Engineer: The target is an ABM domain-containing protein from an Acidimicrobiaceae bacterium.

Target sequence: MIVLAGNITFDPERSDDMLAAVATVVEATRAEEGCLEYVIAADPLIAGQLNLFERWESDEHLGAHQKADHSRIFQRALGDCGMSGVSIERYDGASVTKLL

Starting binder: GDDDDDEEDEEYFARQMRHYIRILREFRENNPDVPRNPDGPLDEEYRRLRSVAAFYFFWFHNQFADDDDPEAQEAYRELLEALQ

Predicted starting complex, target first:
Amino acid sequence: MIVLAGNITFDPERSDDMLAAVATVVEATRAEEGCLEYVIAADPLIAGQLNLFERWESDEHLGAHQKADHSRIFQRALGDCGMSGVSIERYDGASVTKLL
Amino acid sequence: GDDDDDEEDEEYFARQMRHYIRILREFRENNPDVPRNPDGPLDEEYRRLRSVAAFYFFWFHNQFADDDDPEAQEAYRELLEALQ
Repeated sequence: MIVLAGNITFDPERSDDMLAAVATVVEATRAEEGCLEYVIAADPLIAGQLNLFERWESDEHLGAHQKADHSRIFQRALGDCGMSGVSIERYDGASVTKLL
Repeated sequence: GDDDDDEEDEEYFARQMRHYIRILREFRENNPDVPRNPDGPLDEEYRRLRSVAAFYFFWFHNQFADDDDPEAQEAYRELLEALQ
């Protein structure tokens, strides 16, 4: 199981276009095999920040996602919306304990 | 000629990658202390620019570099130099 977590910053004047692109990629990605969780959300306090959290069943599933057309379309949309910073970390071998 | 919105994905990502590598090189030339002072305001801007360059390199390499592309190898070396 693989976890990706982090943030991306973009031009806050492009928020409507950015969030439309987010909705599209989230819908397509959640339909992928091996997608356990996929969240991209605007930060409630920082204009122009997206917070990301993803869980993937395997490296093979994540690899397939990263080569998908909807992923590539989203990556271009980030550039079009003035992406200005990226911080994403990968966590391998995490175990999950359900608290609630 | 034709509309620029028909640009191929490989060409797009390679162009973005080279663009940000050039920006990083110019930034470093104009701010020679940035790599030596990681906590300053200019270092924060450099780190953000570097992260965008790394983004485009990651996706270019992940999607297009499997063909042992000489352009991708040169771009990778340029990115490593810009990041150090």

Analyst: All structures and shifts in binding described here are computed, not measured.

Engineer: The first candidate changes the binder by Y12F, R48M, F58V and N62T. Y12 rests on target R76 and F58 on Q66, while R48 and N62 only graze the target.

Analyst: Predicted affinity falls sharply. F12 keeps R76 and M48 meets target G85, but V58 loses Q66, perhaps because valine is too short. The start remains the running best.

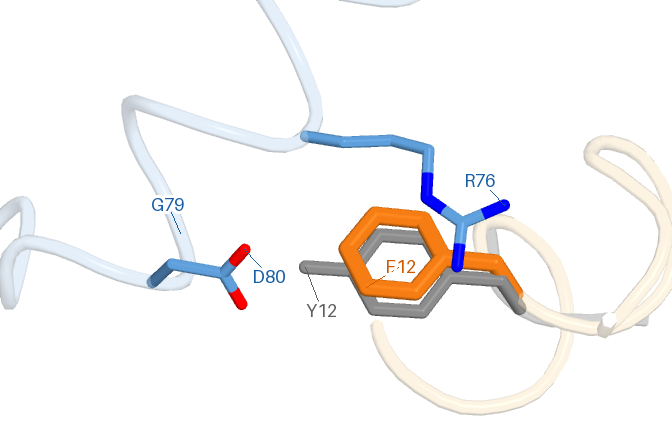
Y12F beside target R76, G79 and D80, with the old side chain gray, the new one orange and target residues blue. Throughout, dashed lines are the polar contacts of just the one model drawn; a bond that most other predictions lack is treated as absent in the text.

Engineer: What about D9W with V52W? D9, in the binder's first helix, forms salt bridges with target R72 and R76. V52, in its third, lies against target M83 and S84.

Analyst: The pair is predicted to be very damaging, and no reliable binding arrangement emerges. Tryptophan cannot balance the arginines' charge, and it may also crowd valine's small space.

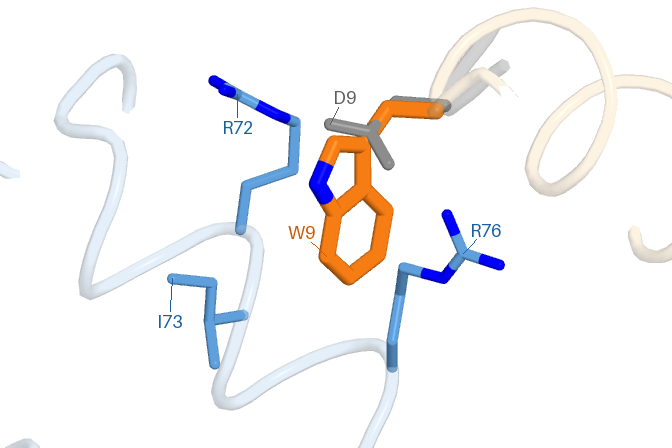
D9W overlaid on the running best's pose, near target R72, I73 and R76.

Engineer: And F13D with F55I? F13 contacts target Q75 and R76, and F55 nestles among target Q75, L78, M83 and V86.

Analyst: These are expected to reduce affinity greatly, leaving the binder's placement uncertain. Both aromatic rings are gone, which plausibly strips away much of the hydrophobic contact.

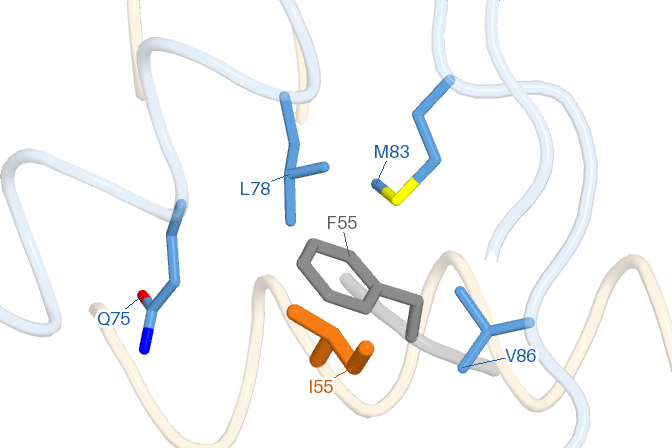
F55I with target Q75, L78, M83 and V86.

Engineer: Suppose F55, in that same patch, becomes F55W, while F58I replaces the ring against target Q66.

Analyst: Predicted affinity falls. W55 hydrogen-bonds to target Q75 and reaches I88, but gives up L78, and I58 has no stable contact. The larger ring may fit less well, though the loss at 58 could equally be responsible.

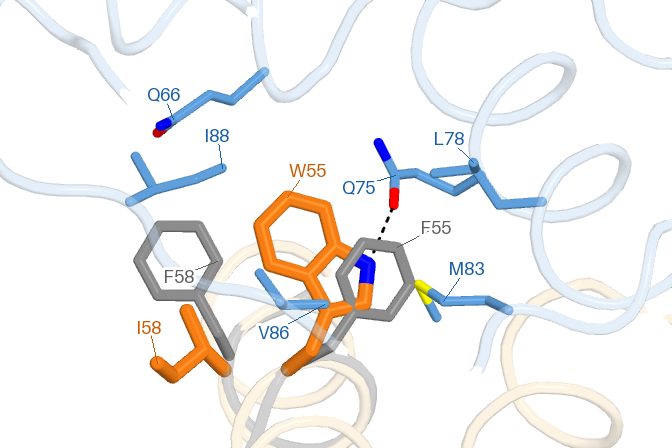
F55W and F58I with target Q66, Q75, L78, M83, V86 and I88.

Engineer: How do Y56T and N62H fare? Y56 leans on target M83, and N62 just brushes Q66 and K67.

Analyst: They are predicted to be strongly damaging, despite new hydrogen bonds from H62, Y12 and W59 to target Q66, D80 and Q75, respectively. T56 hardly reaches M83, so losing the ring's cover may outweigh those gains.

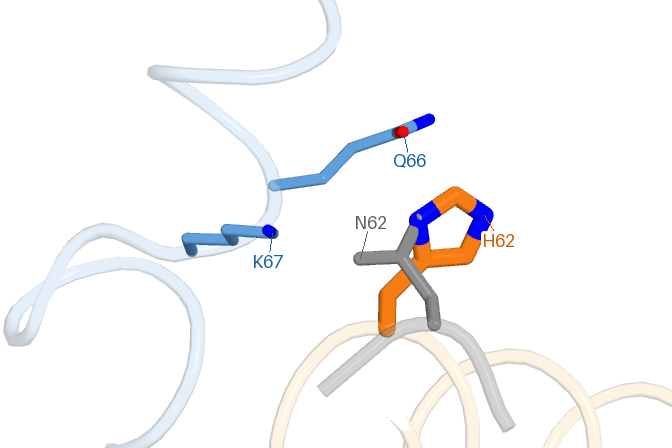
N62H beside target Q66 and K67.

Engineer: Take E7D and Y12L in the first helix. E7's backbone hydrogen-bonds to target R76, which Y12 also touches.

Analyst: There is a large drop in predicted affinity. D7 no longer holds the target, while L12 still meets R76. Leucine may be a poor substitute for a flat ring against arginine, but the effects cannot be separated.

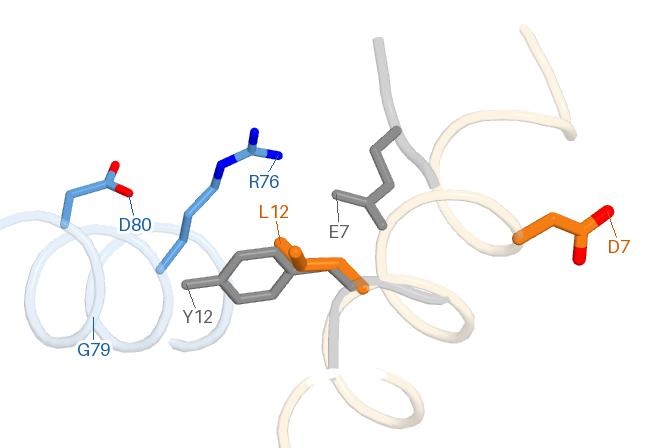
Y12L and E7D near target R76, G79 and D80.

Engineer: What if N62H is paired with E8Y? E8 only skims target R76, as N62 does Q66 and K67.

Analyst: That is expected to reduce affinity. H62 settles against Q66, and Y8 finds no lasting partner. The contacts don't explain the decline, though removing an acid near the target's arginines could contribute.

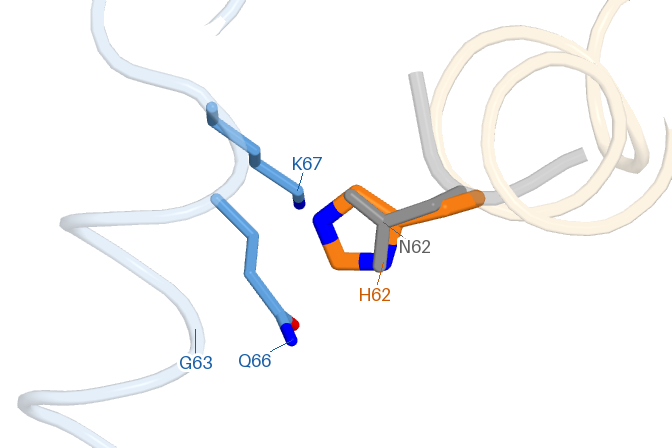
N62H with target G63, Q66 and K67.

Engineer: Consider R48H with F58S. R48 is at the fringe of target strand residues S84 and G85, and F58 covers Q66.

Analyst: Predicted affinity falls a long way. H48 contacts G85, S58 loses Q66, and the binder's Q63 shifts from target R72 to K67. This again suggests a role for the ring at 58, although it never changes alone.

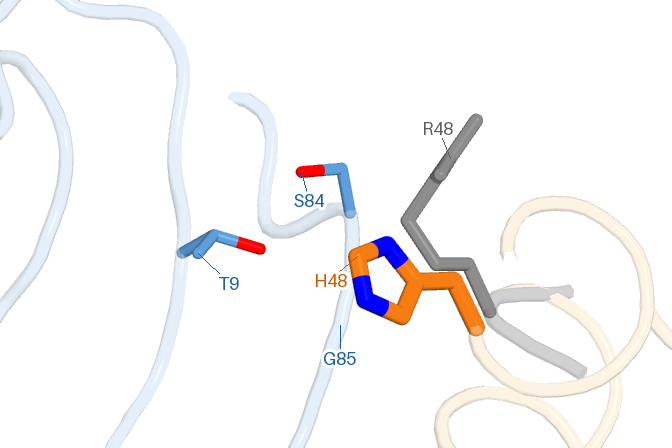
R48H near target T9, S84 and G85.

Engineer: And Y12Q with Q63L? Y12 lies on target R76. Q63 touches target R72 and hydrogen-bonds to Q75 and the backbone of Q66.

Analyst: The combination is predicted to be highly damaging. Q12 stays on R76, but L63 contacts only target K67. Leucine's side chain cannot form hydrogen bonds, a likely cost in this polar spot.

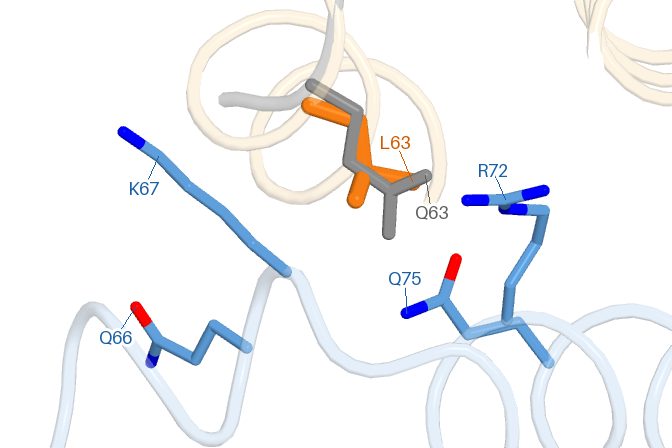
Q63L among target Q66, K67, R72 and Q75.

Engineer: Another candidate has E7R, F13N, S51P and F55L. E7 and F13 engage target R76, F55 fills the patch around L78, and S51 hydrogen-bonds to the backbone of target V86.

Analyst: Predicted affinity plunges, and no dependable complex is modelled. Possible causes abound: positive charge near R76, lost aromatic rings, and a proline that removes serine's hydroxyl and may distort the helix.

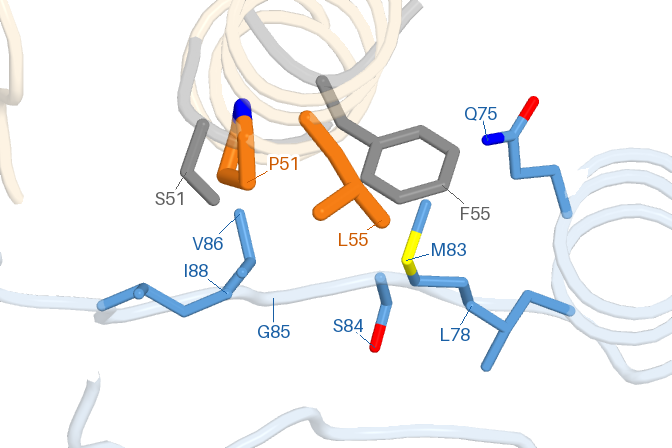
F55L and S51P with target Q75, L78, M83, S84, G85, V86 and I88.

Engineer: What of R48Y, V52L, F58L and N62Q, all in the third helix? V52 sits on target M83 and S84, F58 sits on Q66, and the others make only glancing contact.

Analyst: They are expected to reduce affinity severely, with the binding position unresolved. As with V52W, a larger residue may not fit beside the target strand, but the other changes cloud that inference.

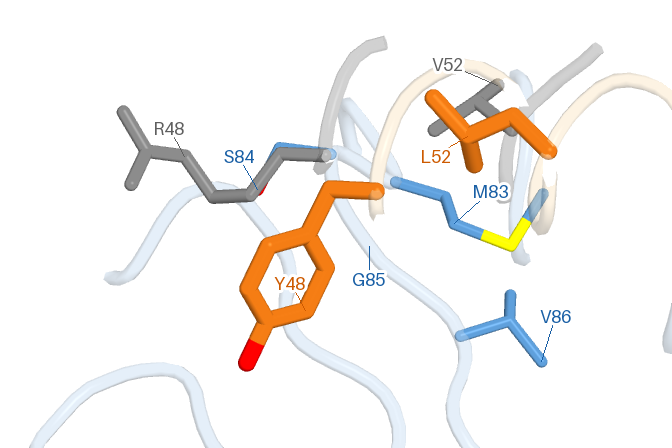
V52L and R48Y beside target M83, S84, G85 and V86.

Engineer: How about W59N and Q63H? W59 rests against target Q66 and Q75, and Q63 hydrogen-bonds to both while touching R72.

Analyst: Predicted affinity rises, so this becomes the running best. N59 hydrogen-bonds to Q75, and H63 keeps glutamine's contacts while adding target K67. Elsewhere, R48 bonds to the backbone of target S84 and N62 meets Q66, though V52 leaves M83. Compact polar residues may suit this glutamine-rich surface, but the credit belongs to the pair.

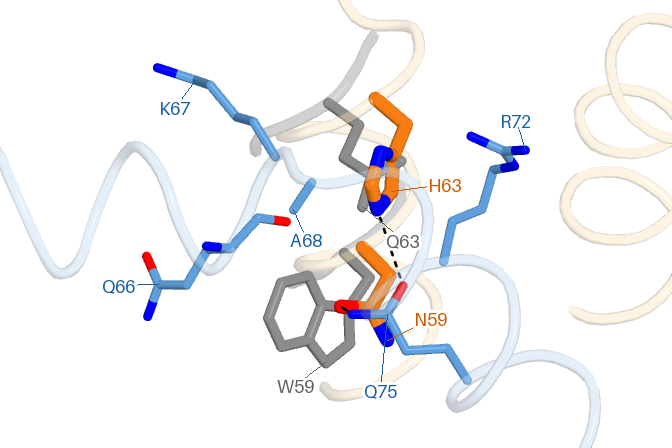
Q63H and W59N with target Q66, K67, A68, R72 and Q75.

Engineer: On that design, what do D6G, E8D, D9Y and F64I do? D9 pairs with target R72 and R76, E8 and F64 are marginal, and D6 has no stable contact.

Analyst: Predicted affinity falls steeply. Y9 lies along target R72, I73 and R76 without the salt bridges. F13 slips off both arginines, and R48 loses its bond to target S84. Together with D9W, this suggests that ring contact cannot replace the charge.

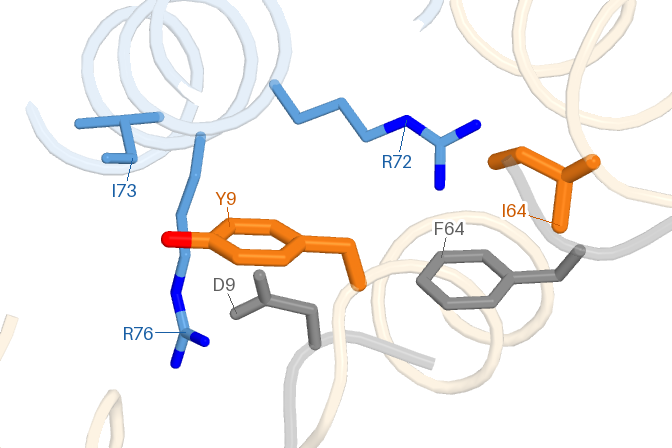
D9Y and F64I near target R72, I73 and R76.

Engineer: With N59 and H63 still in place, consider G1A, P35A, Y56W and D67S. Only Y56 has a steady target contact, with M83.

Analyst: The set is predicted to be advantageous and becomes the running best. W56 spans target Q75, G79 and M83. Y12 also reaches G79, while F13 releases R76. The broader ring is the likeliest contributor, consistent with threonine's poor reach, although the other changes, still out of contact, could act indirectly.

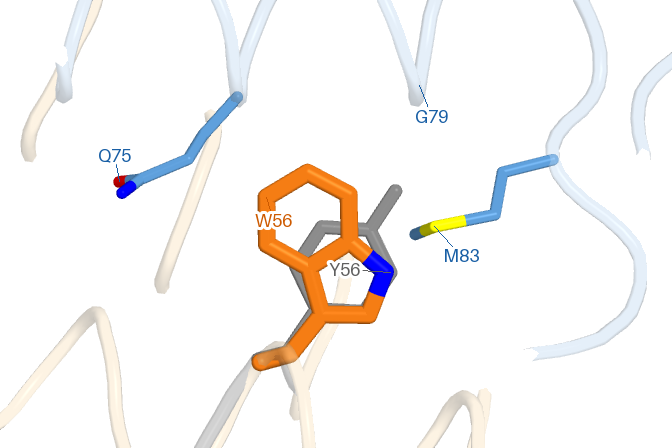
Y56W with target Q75, G79 and M83.

Engineer: From there, what about R48P, V52Y, N59H and F64A? R48 bonds to target S84, V52 lies on S84 and G85, N59 bonds to Q75, and F64 grazes R72.

Analyst: A large loss of affinity is expected, and the binder has no well-defined placement. Proline cannot supply arginine's hydrogen bond, and tyrosine may be another oversized occupant of position 52.

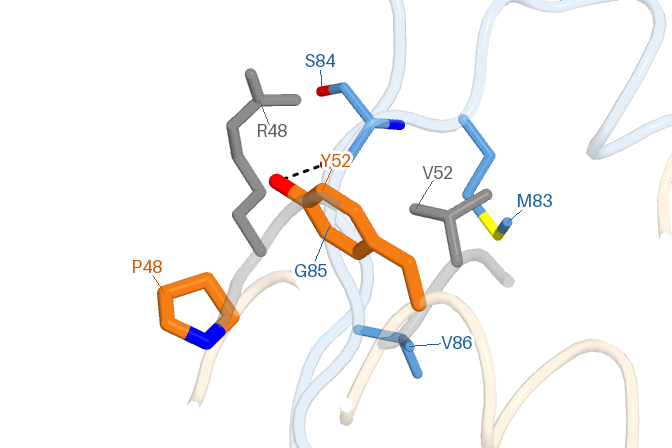
V52Y and R48P beside target M83, S84, G85 and V86.

Engineer: And D5Y, F13D, S51Y and N59T? D5 brushes target R76, F13 contacts R72 and Q75, and S51 and N59 hydrogen-bond to V86 and Q75, respectively.

Analyst: These are predicted to be severely damaging, again without a trustworthy pose. Tyrosine probably cannot fit where serine meets the strand, and F13's ring is lost as well.

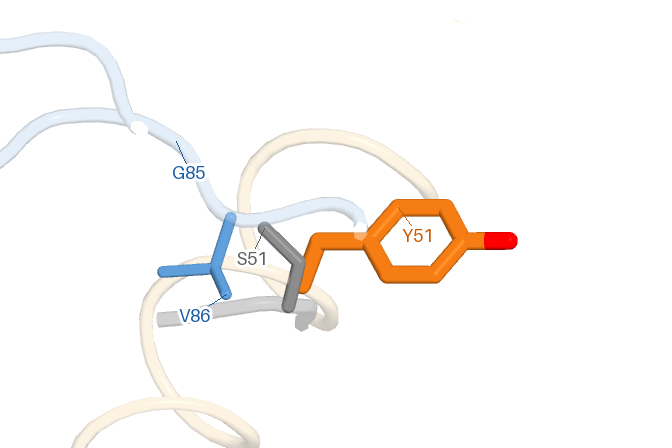
S51Y overlaid on the running best's pose, near target G85 and V86.

Engineer: Which design is best overall?

Analyst: The one carrying W59N and Q63H plus G1A, P35A, Y56W and D67S. Its predicted affinity is far above the start's, and its interface is modelled with confidence.

Final binder: ADDDDDEEDEEYFARQMRHYIRILREFRENNPDVARNPDGPLDEEYRRLRSVAAFWFFNFHNHFADSDDPEAQEAYRELLEALQ

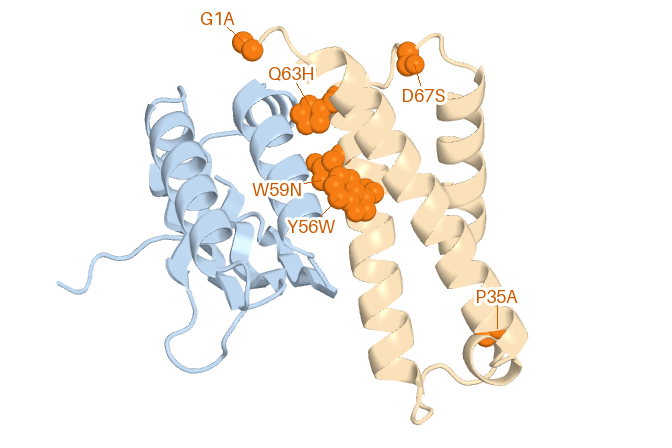
The whole final complex, with the target pale blue, the binder pale orange and side chains differing from the start as orange spheres.

Engineer: So what does this target want from a binder?

Analyst: The predictions favor aromatic cover with polar anchors around it. F55 occupies the patch formed by target L78, M83 and V86, and W56 extends over G79. In the first helix, acidic D9 pairs with target R72 and R76, F13 lies on R72 and Q75, and Y12 hydrogen-bonds to D80 and the backbone of R76.

Along the target strand, they favor small S51 and V52, with S51 and R48 bonding to its backbone. Near target Q66 and Q75, they favor hydrogen-bonding N59 and H63. F58 also seems worth keeping, although it has no steady contact in the final model.

They argue against removing the charge at 9, shrinking the aromatic residues, putting bulk at 51 or 52, placing leucine at 63, or adding proline to the third helix. Since every candidate combines changes, each of these preferences is an inference.